Researcher: A phenylalanine sits on a helix at this site, among leucines and basic residues. The target is an SCP2 domain-containing protein from the Asgard group, possibly a single domain of it, and the binder is a nanobody.

The target sequence: MTHDLLELMRERLAIGLEREATIDAIEGWERTAQLTLKEGPVYHFIVKDNTITLHEGPLDDADMRIQSDEETIRKLFLEEMSATAALFKRKLKVKGSTSDLMKLRHIF

The starting nanobody: EVQLVESGGGLVQPGRSLTLSCAASGFTQIIEAMGWYRQAPGKQRELVAAIRGSSTEYADSVKGRFTISRDNAKNSIYLQMNSLRPEDTALYYCAAVLSPMLVLYWGQGTQVTVSS

Here is the predicted structure of the unmutated complex.
Amino acid sequence: MTHDLLELMRERLAIGLEREATIDAIEGWERTAQLTLKEGPVYHFIVKDNTITLHEGPLDDADMRIQSDEETIRKLFLEEMSATAALFKRKLKVKGSTSDLMKLRHIF
Amino acid sequence: EVQLVESGGGLVQPGRSLTLSCAASGFTQIIEAMGWYRQAPGKQRELVAAIRGSSTEYADSVKGRFTISRDNAKNSIYLQMNSLRPEDTALYYCAAVLSPMLVLYWGQGTQVTVSS
Repeated sequence: MTHDLLELMRERLAIGLEREATIDAIEGWERTAQLTLKEGPVYHFIVKDNTITLHEGPLDDADMRIQSDEETIRKLFLEEMSATAALFKRKLKVKGSTSDLMKLRHIF
Repeated sequence: EVQLVESGGGLVQPGRSLTLSCAASGFTQIIEAMGWYRQAPGKQRELVAAIRGSSTEYADSVKGRFTISRDNAKNSIYLQMNSLRPEDTALYYCAAVLSPMLVLYWGQGTQVTVSS
């Protein structure tokens, strides 16, 4: 299950990084985010050198913290659910600075 | 600083009606969605009603009795609560998502108590 989700997330990130708007949003931006799934898996994203890489495992000092579940994350990356809907249904919770959270929106 | 200010709570008898209001201020972003949540003692905070664009959503327990509406000019939402029951007693919170931020903003809450 998590292997399938990890592959999906990496594929969708690669597609997103082809977009000029995404590249513009992360230009010069160096940040980290931890994604913790309700089912147990933990991942982290590293935004650096005008790209985003996804890694398994926690990152204790991540700049942003994302909490969700596998179904919701899958739907977000497949663009089957909006981040706003997920927030309102309390299936997505995000913590971080206001400016960081604004840029994070461009990645999802 | 973003502020959500609820008003209209109070003590009412079963079967009566009450209207809650929530005004949003202190922001430069676009309000993407707003809604009402409630939390009764010992329970988790639950969605009561939400509005996003022209779409509305209601909890099953309030459907047909509660109506959410929005005044875009005032950046405000309202919750018309009809046929109130004792189980509607809760602290009611206004919540909003402001584009493009991925954060759910909360008000301080307004108490609704339905008691004979």

How is each mutation judged?

Modeller: Each round compares a variant with the incumbent, the best design so far, and a mutation is carried forward only if it wins. Structures and outcomes alike come from computational prediction, not measurement. Numbering runs sequentially along each chain, without an antibody scheme.

Researcher: Can I make V103I, in CDR3, without a predicted loss of binding?

Modeller: The starting design has no reliable placement on the target, so Val103's contacts are unknown. Yes, predicted binding should hold steady, and the incumbent stays. Ile103 rests against target Leu101, but the extra carbon brings no clear benefit.

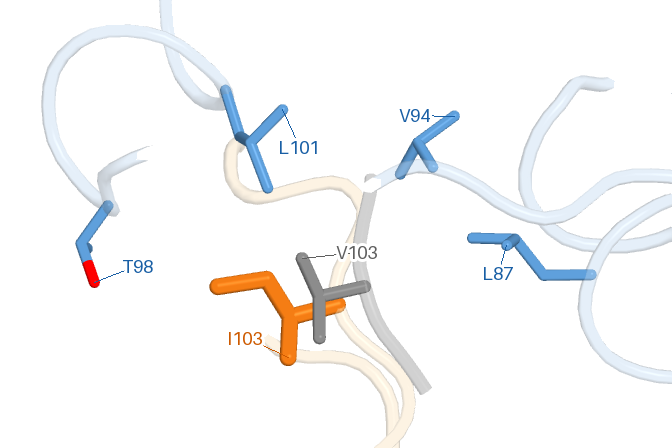
V103I beside target Leu87, Val94, Thr98 and Leu101, with the old side chain gray, the new one orange and target residues blue. Only one of the repeated predictions is pictured each time, with dashes for its possible hydrogen bonds; the discussion ignores those that don't recur across predictions.

Researcher: Does E57R, in CDR2, weaken the modelled interaction?

Modeller: Glu57's partners are equally uncertain. Yes, the predicted interaction weakens, so glutamate stays. The variant cannot be placed reliably either, so contacts don't explain the result, though arginine may be unwelcome at a site that is already basic.

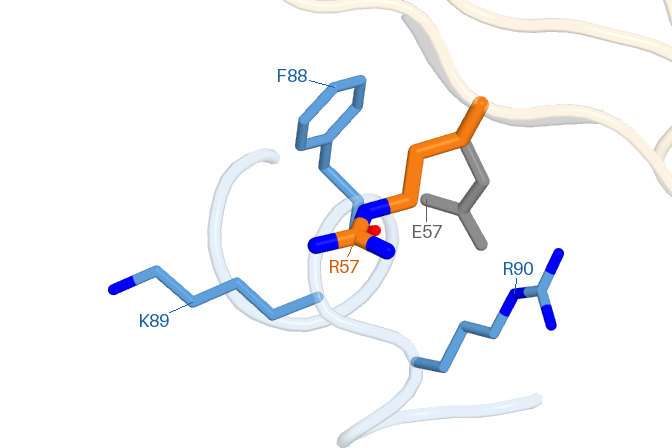
E57R near target Phe88, Lys89 and Arg90, with the old binder laid onto the new pose.

Researcher: Would P100T, in CDR3, strengthen the predicted grip?

Modeller: Pro100 has no contacts we can trust. Yes, predicted binding strengthens greatly, and this becomes the incumbent. Thr100 only grazes target Met102 and Arg105, so the gain probably comes from the backbone: removing proline's ring may let the loop take a shape that fits.

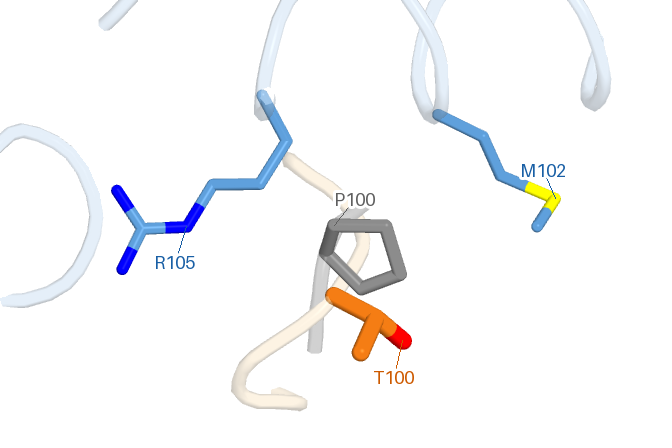
P100T with target Met102 and Arg105.

Researcher: Would you expect A96Y to loosen the hold?

Modeller: Ala96, in CDR3, just brushes target Phe88. Yes, the modelled hold loosens sharply, and the mutation is dropped. The variant has no dependable docked position, which suggests that tyrosine is too bulky for the base of the loop.

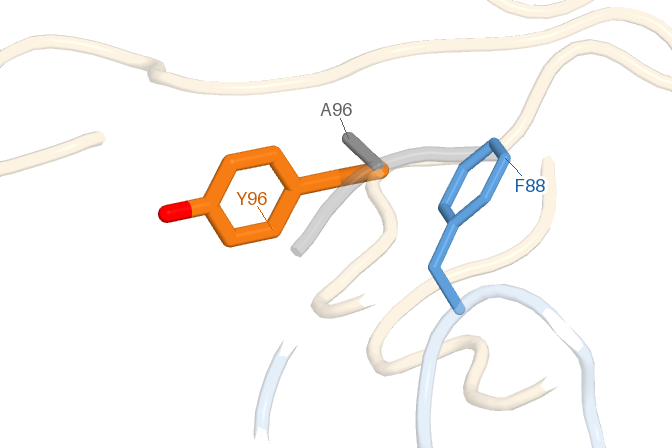
A96Y near target Phe88, with the variant laid onto the earlier design's pose.

Researcher: Can I introduce A33Y and expect to keep binding?

Modeller: Ala33, in CDR1, lies against target Phe88. Yes, binding is predicted to improve, giving a new incumbent. Tyr33 covers target Thr84, Ala85 and Phe88, and binder Leu47 now meets Phe88 too. Binder Arg52 gives up hydrogen bonds to target Ser82 and Thr84 and its contact with Ala85, but the ring's broader packing seems to outweigh that.

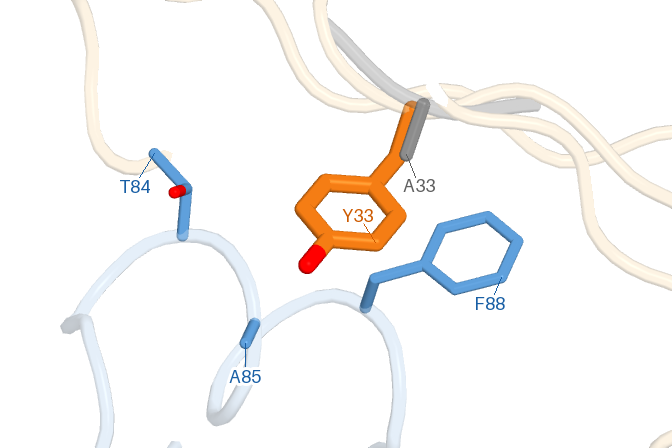
A33Y with target Thr84, Ala85 and Phe88.

Researcher: Does V103A weaken the predicted interaction?

Modeller: Val103 now lightly touches target Leu87 and Leu101. No, the computed interaction is essentially unaffected, and valine stays. Ala103 keeps both light contacts. Binder Leu102 trades target Ala83 for Leu87 and gains a backbone hydrogen bond with target Leu101. Since isoleucine was also neutral earlier, modest size changes seem to matter little here.

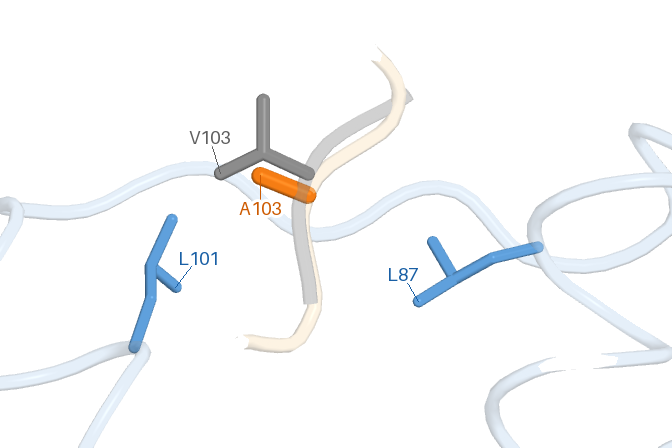
V103A with target Leu87 and Leu101.

Researcher: Would L104E strengthen the modelled grip?

Modeller: Binder Leu104, in CDR3, nestles against target Leu87 and Phe88. No, the predicted grip is far weaker. Glu104 retains only the Leu87 contact, and holding a charge against this greasy patch probably costs it favorable interactions with water.

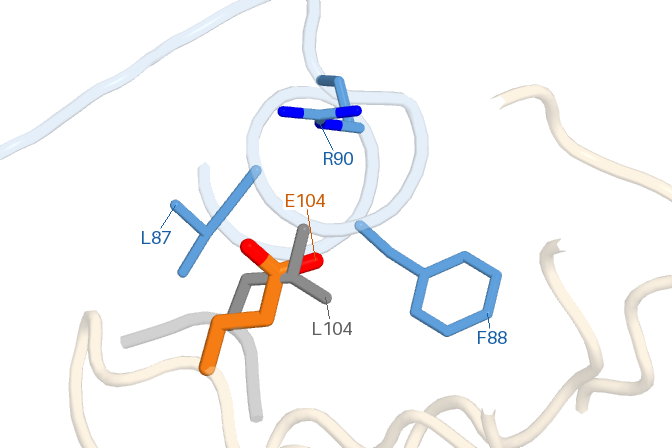
L104E with target Leu87, Phe88 and Arg90.

Researcher: Would you expect L104D to loosen the hold?

Modeller: It replaces the same leucine on target Leu87 and Phe88. Yes, the predicted hold loosens, so leucine stays. Asp104 reaches only Leu87, while binder Ala95 loses target Phe88 and binder Arg45 loses its backbone hydrogen bond to target Arg90. Both acids point to a need for a nonpolar side chain.

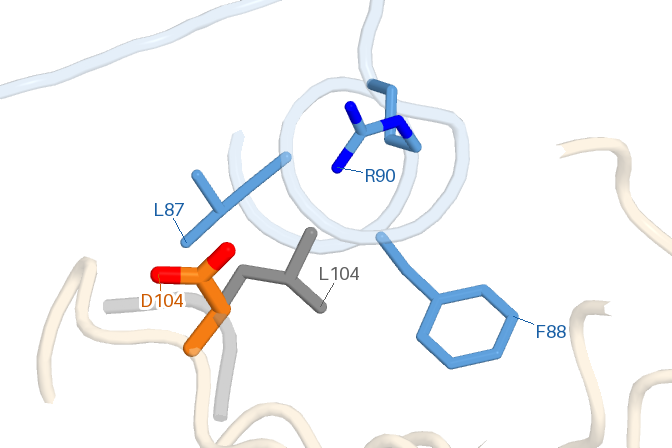
L104D with target Leu87, Phe88 and Arg90.

Researcher: Can I make L102D without a predicted loss of binding?

Modeller: Binder Leu102, in CDR3, sits against target Ala83, Leu104 and Arg105. No, predicted binding drops steeply. Asp102 merely skims target Val94 and Leu101. Binder Glu32 loses its salt bridge to target Arg105, and binder Met101 comes off target Leu101 and Met102. Although binder Leu104 picks up target Arg90, the charge appears to dislodge a hydrophobic anchor.

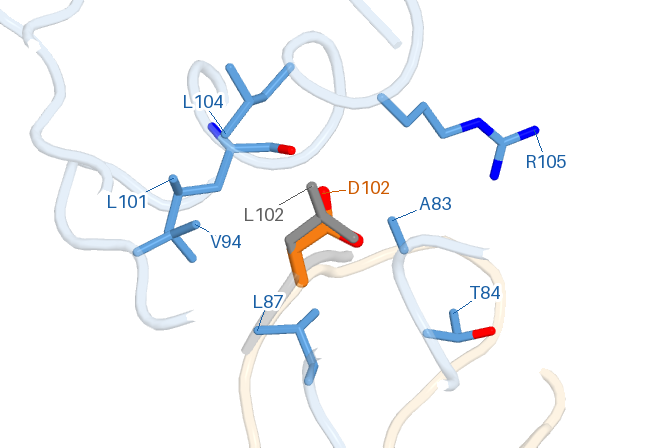
L102D with target Ala83, Thr84, Leu87, Val94, Leu101, Leu104 and Arg105.

Researcher: Does M101V weaken the modelled interaction?

Modeller: Binder Met101, in CDR3, lies across target Thr98, Leu101 and Met102. No, the predicted interaction tightens, and this becomes the incumbent. Val101 keeps the latter two contacts, while binder Leu102 gains packing against target Leu87 and a backbone hydrogen bond with target Leu101. A compact side chain may seat the loop better. Those same gains accompanied V103A without benefit, however, so they cannot be the whole explanation.

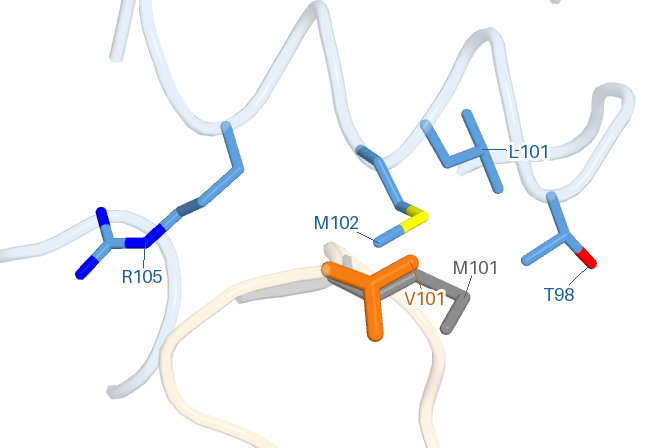
M101V with target Thr98, Leu101, Met102 and Arg105.

Researcher: Would S54T strengthen the predicted grip?

Modeller: Ser54, in CDR2, has no consistent contact with the target. No, predicted binding stays roughly where it was, and the incumbent stands. Thr54 finds no lasting partner either, so its extra methyl presumably lies outside the interface.

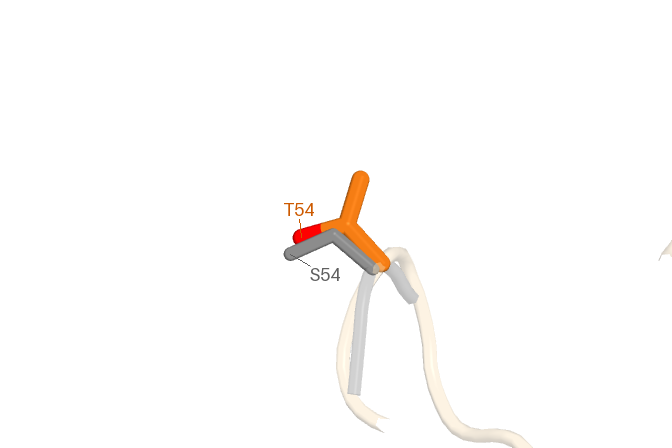
S54T, with no target residue close enough to be drawn.

Researcher: Would you expect V97Y to loosen the hold?

Modeller: Val97, in CDR3, fits against target Thr84, Leu87 and Phe88. Yes, the modelled hold loosens greatly. The variant can no longer be placed with confidence, probably because a space that suits valine cannot take a tyrosine ring.

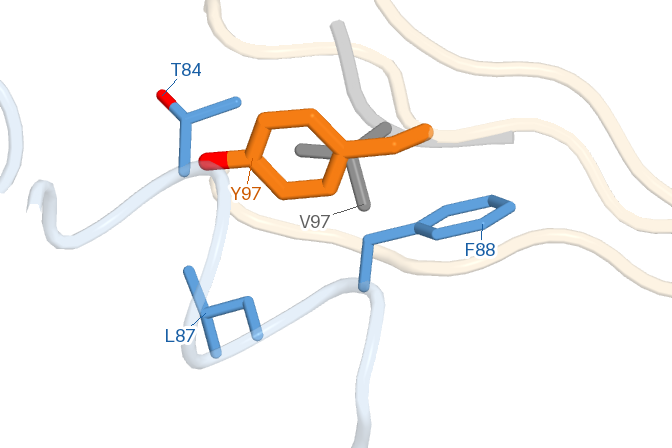
V97Y with target Thr84, Leu87 and Phe88.

Researcher: Can I introduce S99N and expect to keep binding?

Modeller: Ser99, in CDR3, hydrogen-bonds through its backbone to target Arg105. Yes, predicted binding should hold steady, leaving the incumbent in place. Asn99 makes the same bond, as is plausible for a contact that doesn't use the side chain.

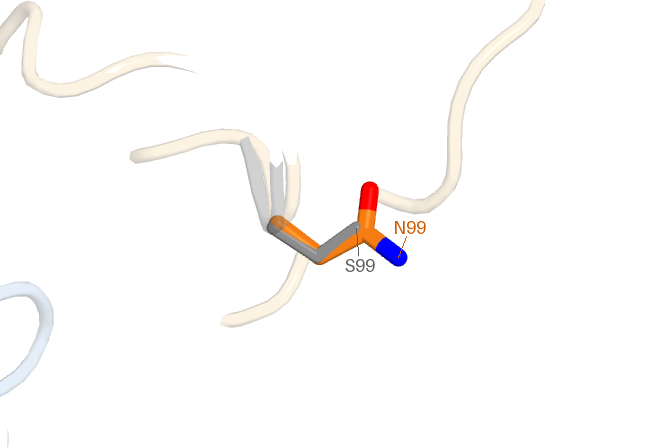
S99N, with no target residue drawn.

Researcher: Does G35L weaken the computed interaction?

Modeller: Gly35, in CDR1, makes glancing contact with target Phe88. Yes, the predicted interaction is much weaker. Leu35 presses on Phe88, but binder Tyr37 and Ala95 lose that ring, and binder Tyr33 loses target Ala85. Glycine probably leaves a hollow for the phenylalanine, which leucine fills.

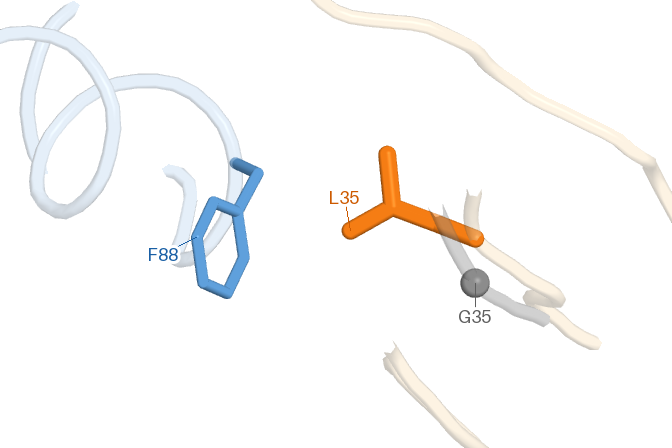
G35L with target Phe88.

Researcher: Would Y33W strengthen the modelled grip?

Modeller: Tyr33 covers target Thr84, Ala85 and Phe88. No, predicted binding stays about level, so tyrosine remains. Trp33 keeps those contacts and reaches target Lys89, but a single ring apparently supplies the useful packing already.

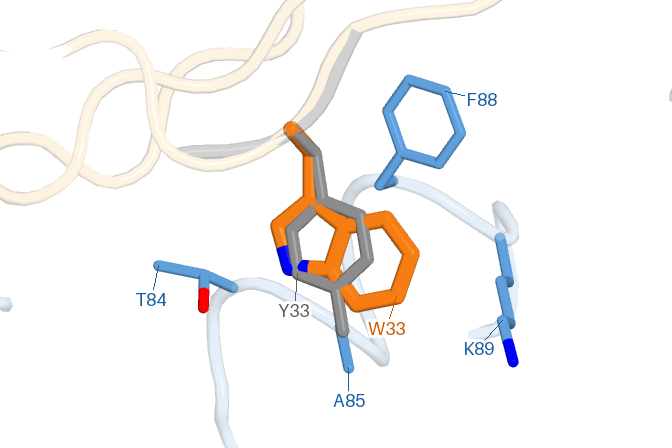
Y33W with target Thr84, Ala85, Phe88 and Lys89.

Researcher: Would you expect E57Q to loosen the hold?

Modeller: In the incumbent, Glu57 forms a salt bridge with target Lys89. No, the predicted hold is essentially unchanged, and glutamate stays. Gln57 only brushes Lys89, so the bridge seems dispensable. Arginine's earlier penalty may reflect repulsion from that lysine more than loss of the acid.

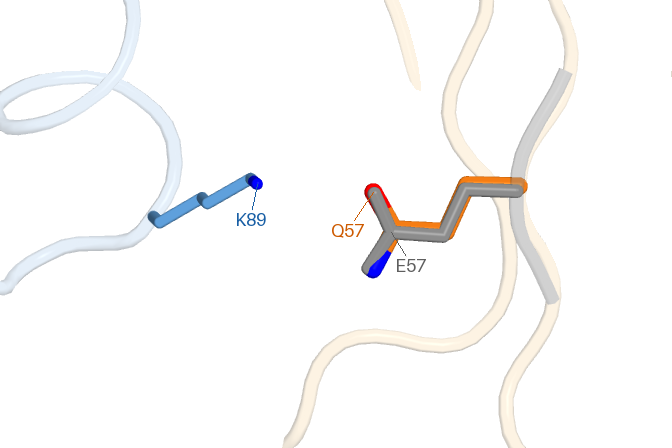
E57Q with target Lys89.

Researcher: Can I make Y33F without a predicted loss of binding?

Modeller: Tyr33 still lies over target Thr84, Ala85 and Phe88. Yes, predicted binding should hold, and the incumbent is retained. Phe33 keeps the same partners. Binder Leu47 gains target Lys89, while binder Tyr37 and Ala95 slip off target Phe88. With all three aromatics alike, the ring seems to matter more than the hydroxyl.

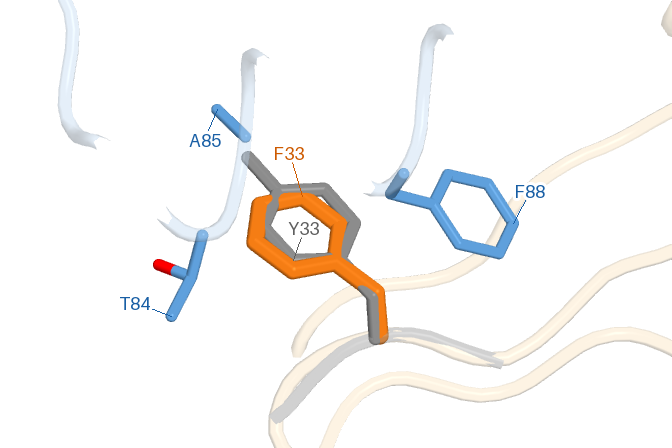
Y33F with target Thr84, Ala85 and Phe88.

Researcher: Does V101Y weaken the modelled interaction?

Modeller: Binder Val101 rests on target Leu101 and Met102. Yes, the predicted interaction weakens severely. Tyr101 touches target Thr98 and Met102, while target Leu101 loses both its backbone hydrogen bond with binder Leu102 and its packing with binder Val103. Binder Arg45 also comes near the like charge of target Arg90. The bulky ring probably pries the loop away, consistent with valine outdoing the longer methionine.

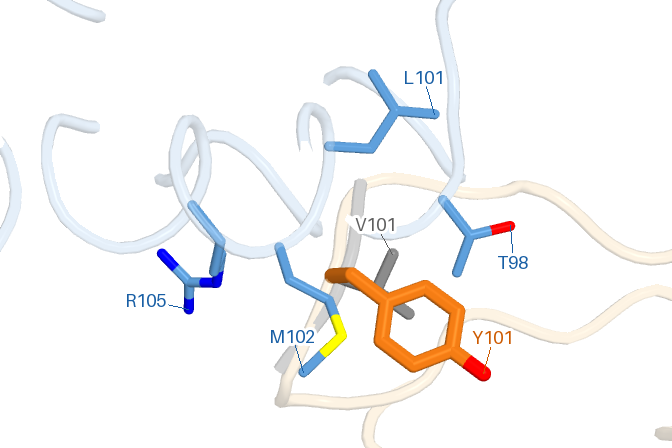
V101Y with target Thr98, Leu101, Met102 and Arg105.

Researcher: Which design comes out best overall?

Modeller: P100T+A33Y+M101V, which is predicted to bind far better than the start and has a confidently modelled interface.

Its sequence: EVQLVESGGGLVQPGRSLTLSCAASGFTQIIEYMGWYRQAPGKQRELVAAIRGSSTEYADSVKGRFTISRDNAKNSIYLQMNSLRPEDTALYYCAAVLSTVLVLYWGQGTQVTVSS

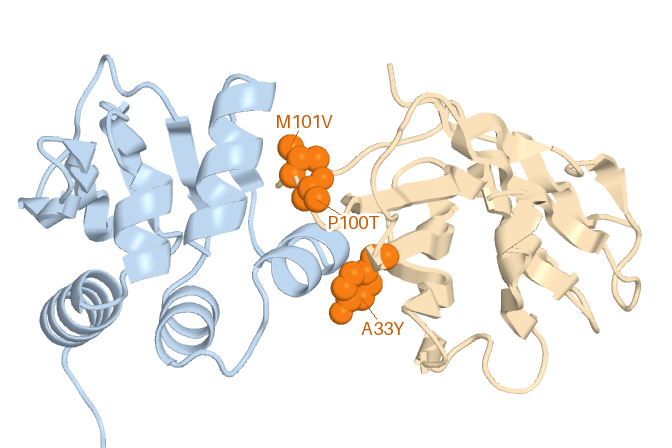
The whole final complex, with the target pale blue, the binder pale orange and the side chains of P100T+A33Y+M101V as orange spheres.

Researcher: What does this target want from a binder?

Modeller: The predictions favor a hydrophobic cradle for target Phe88, formed by binder Tyr33, Tyr37, Leu47, Ala50, Ala95, Val97 and Leu104. In the binder, they favor an aromatic at 33, compact valine at 97 and nonpolar leucine at 104, with Gly35 and Ala96 left small.

They also favor a CDR3 that lies closely along target Leu101 and Met102. That means threonine over proline at binder position 100, a small hydrophobic side chain at 101, and a leucine at 102 that both packs and hydrogen-bonds through its backbone.

Around this core, binder Glu32 and Ser99 engage target Arg105, and binder Arg45 and Trp106 meet target Arg90, though no round isolates the worth of those contacts. Modest changes at binder positions 54, 99 and 103 are tolerated, as is glutamine at 57. The predictions disfavor acids at binder positions 102 and 104, arginine at 57, and bulky side chains at 35, 96, 97 and 101.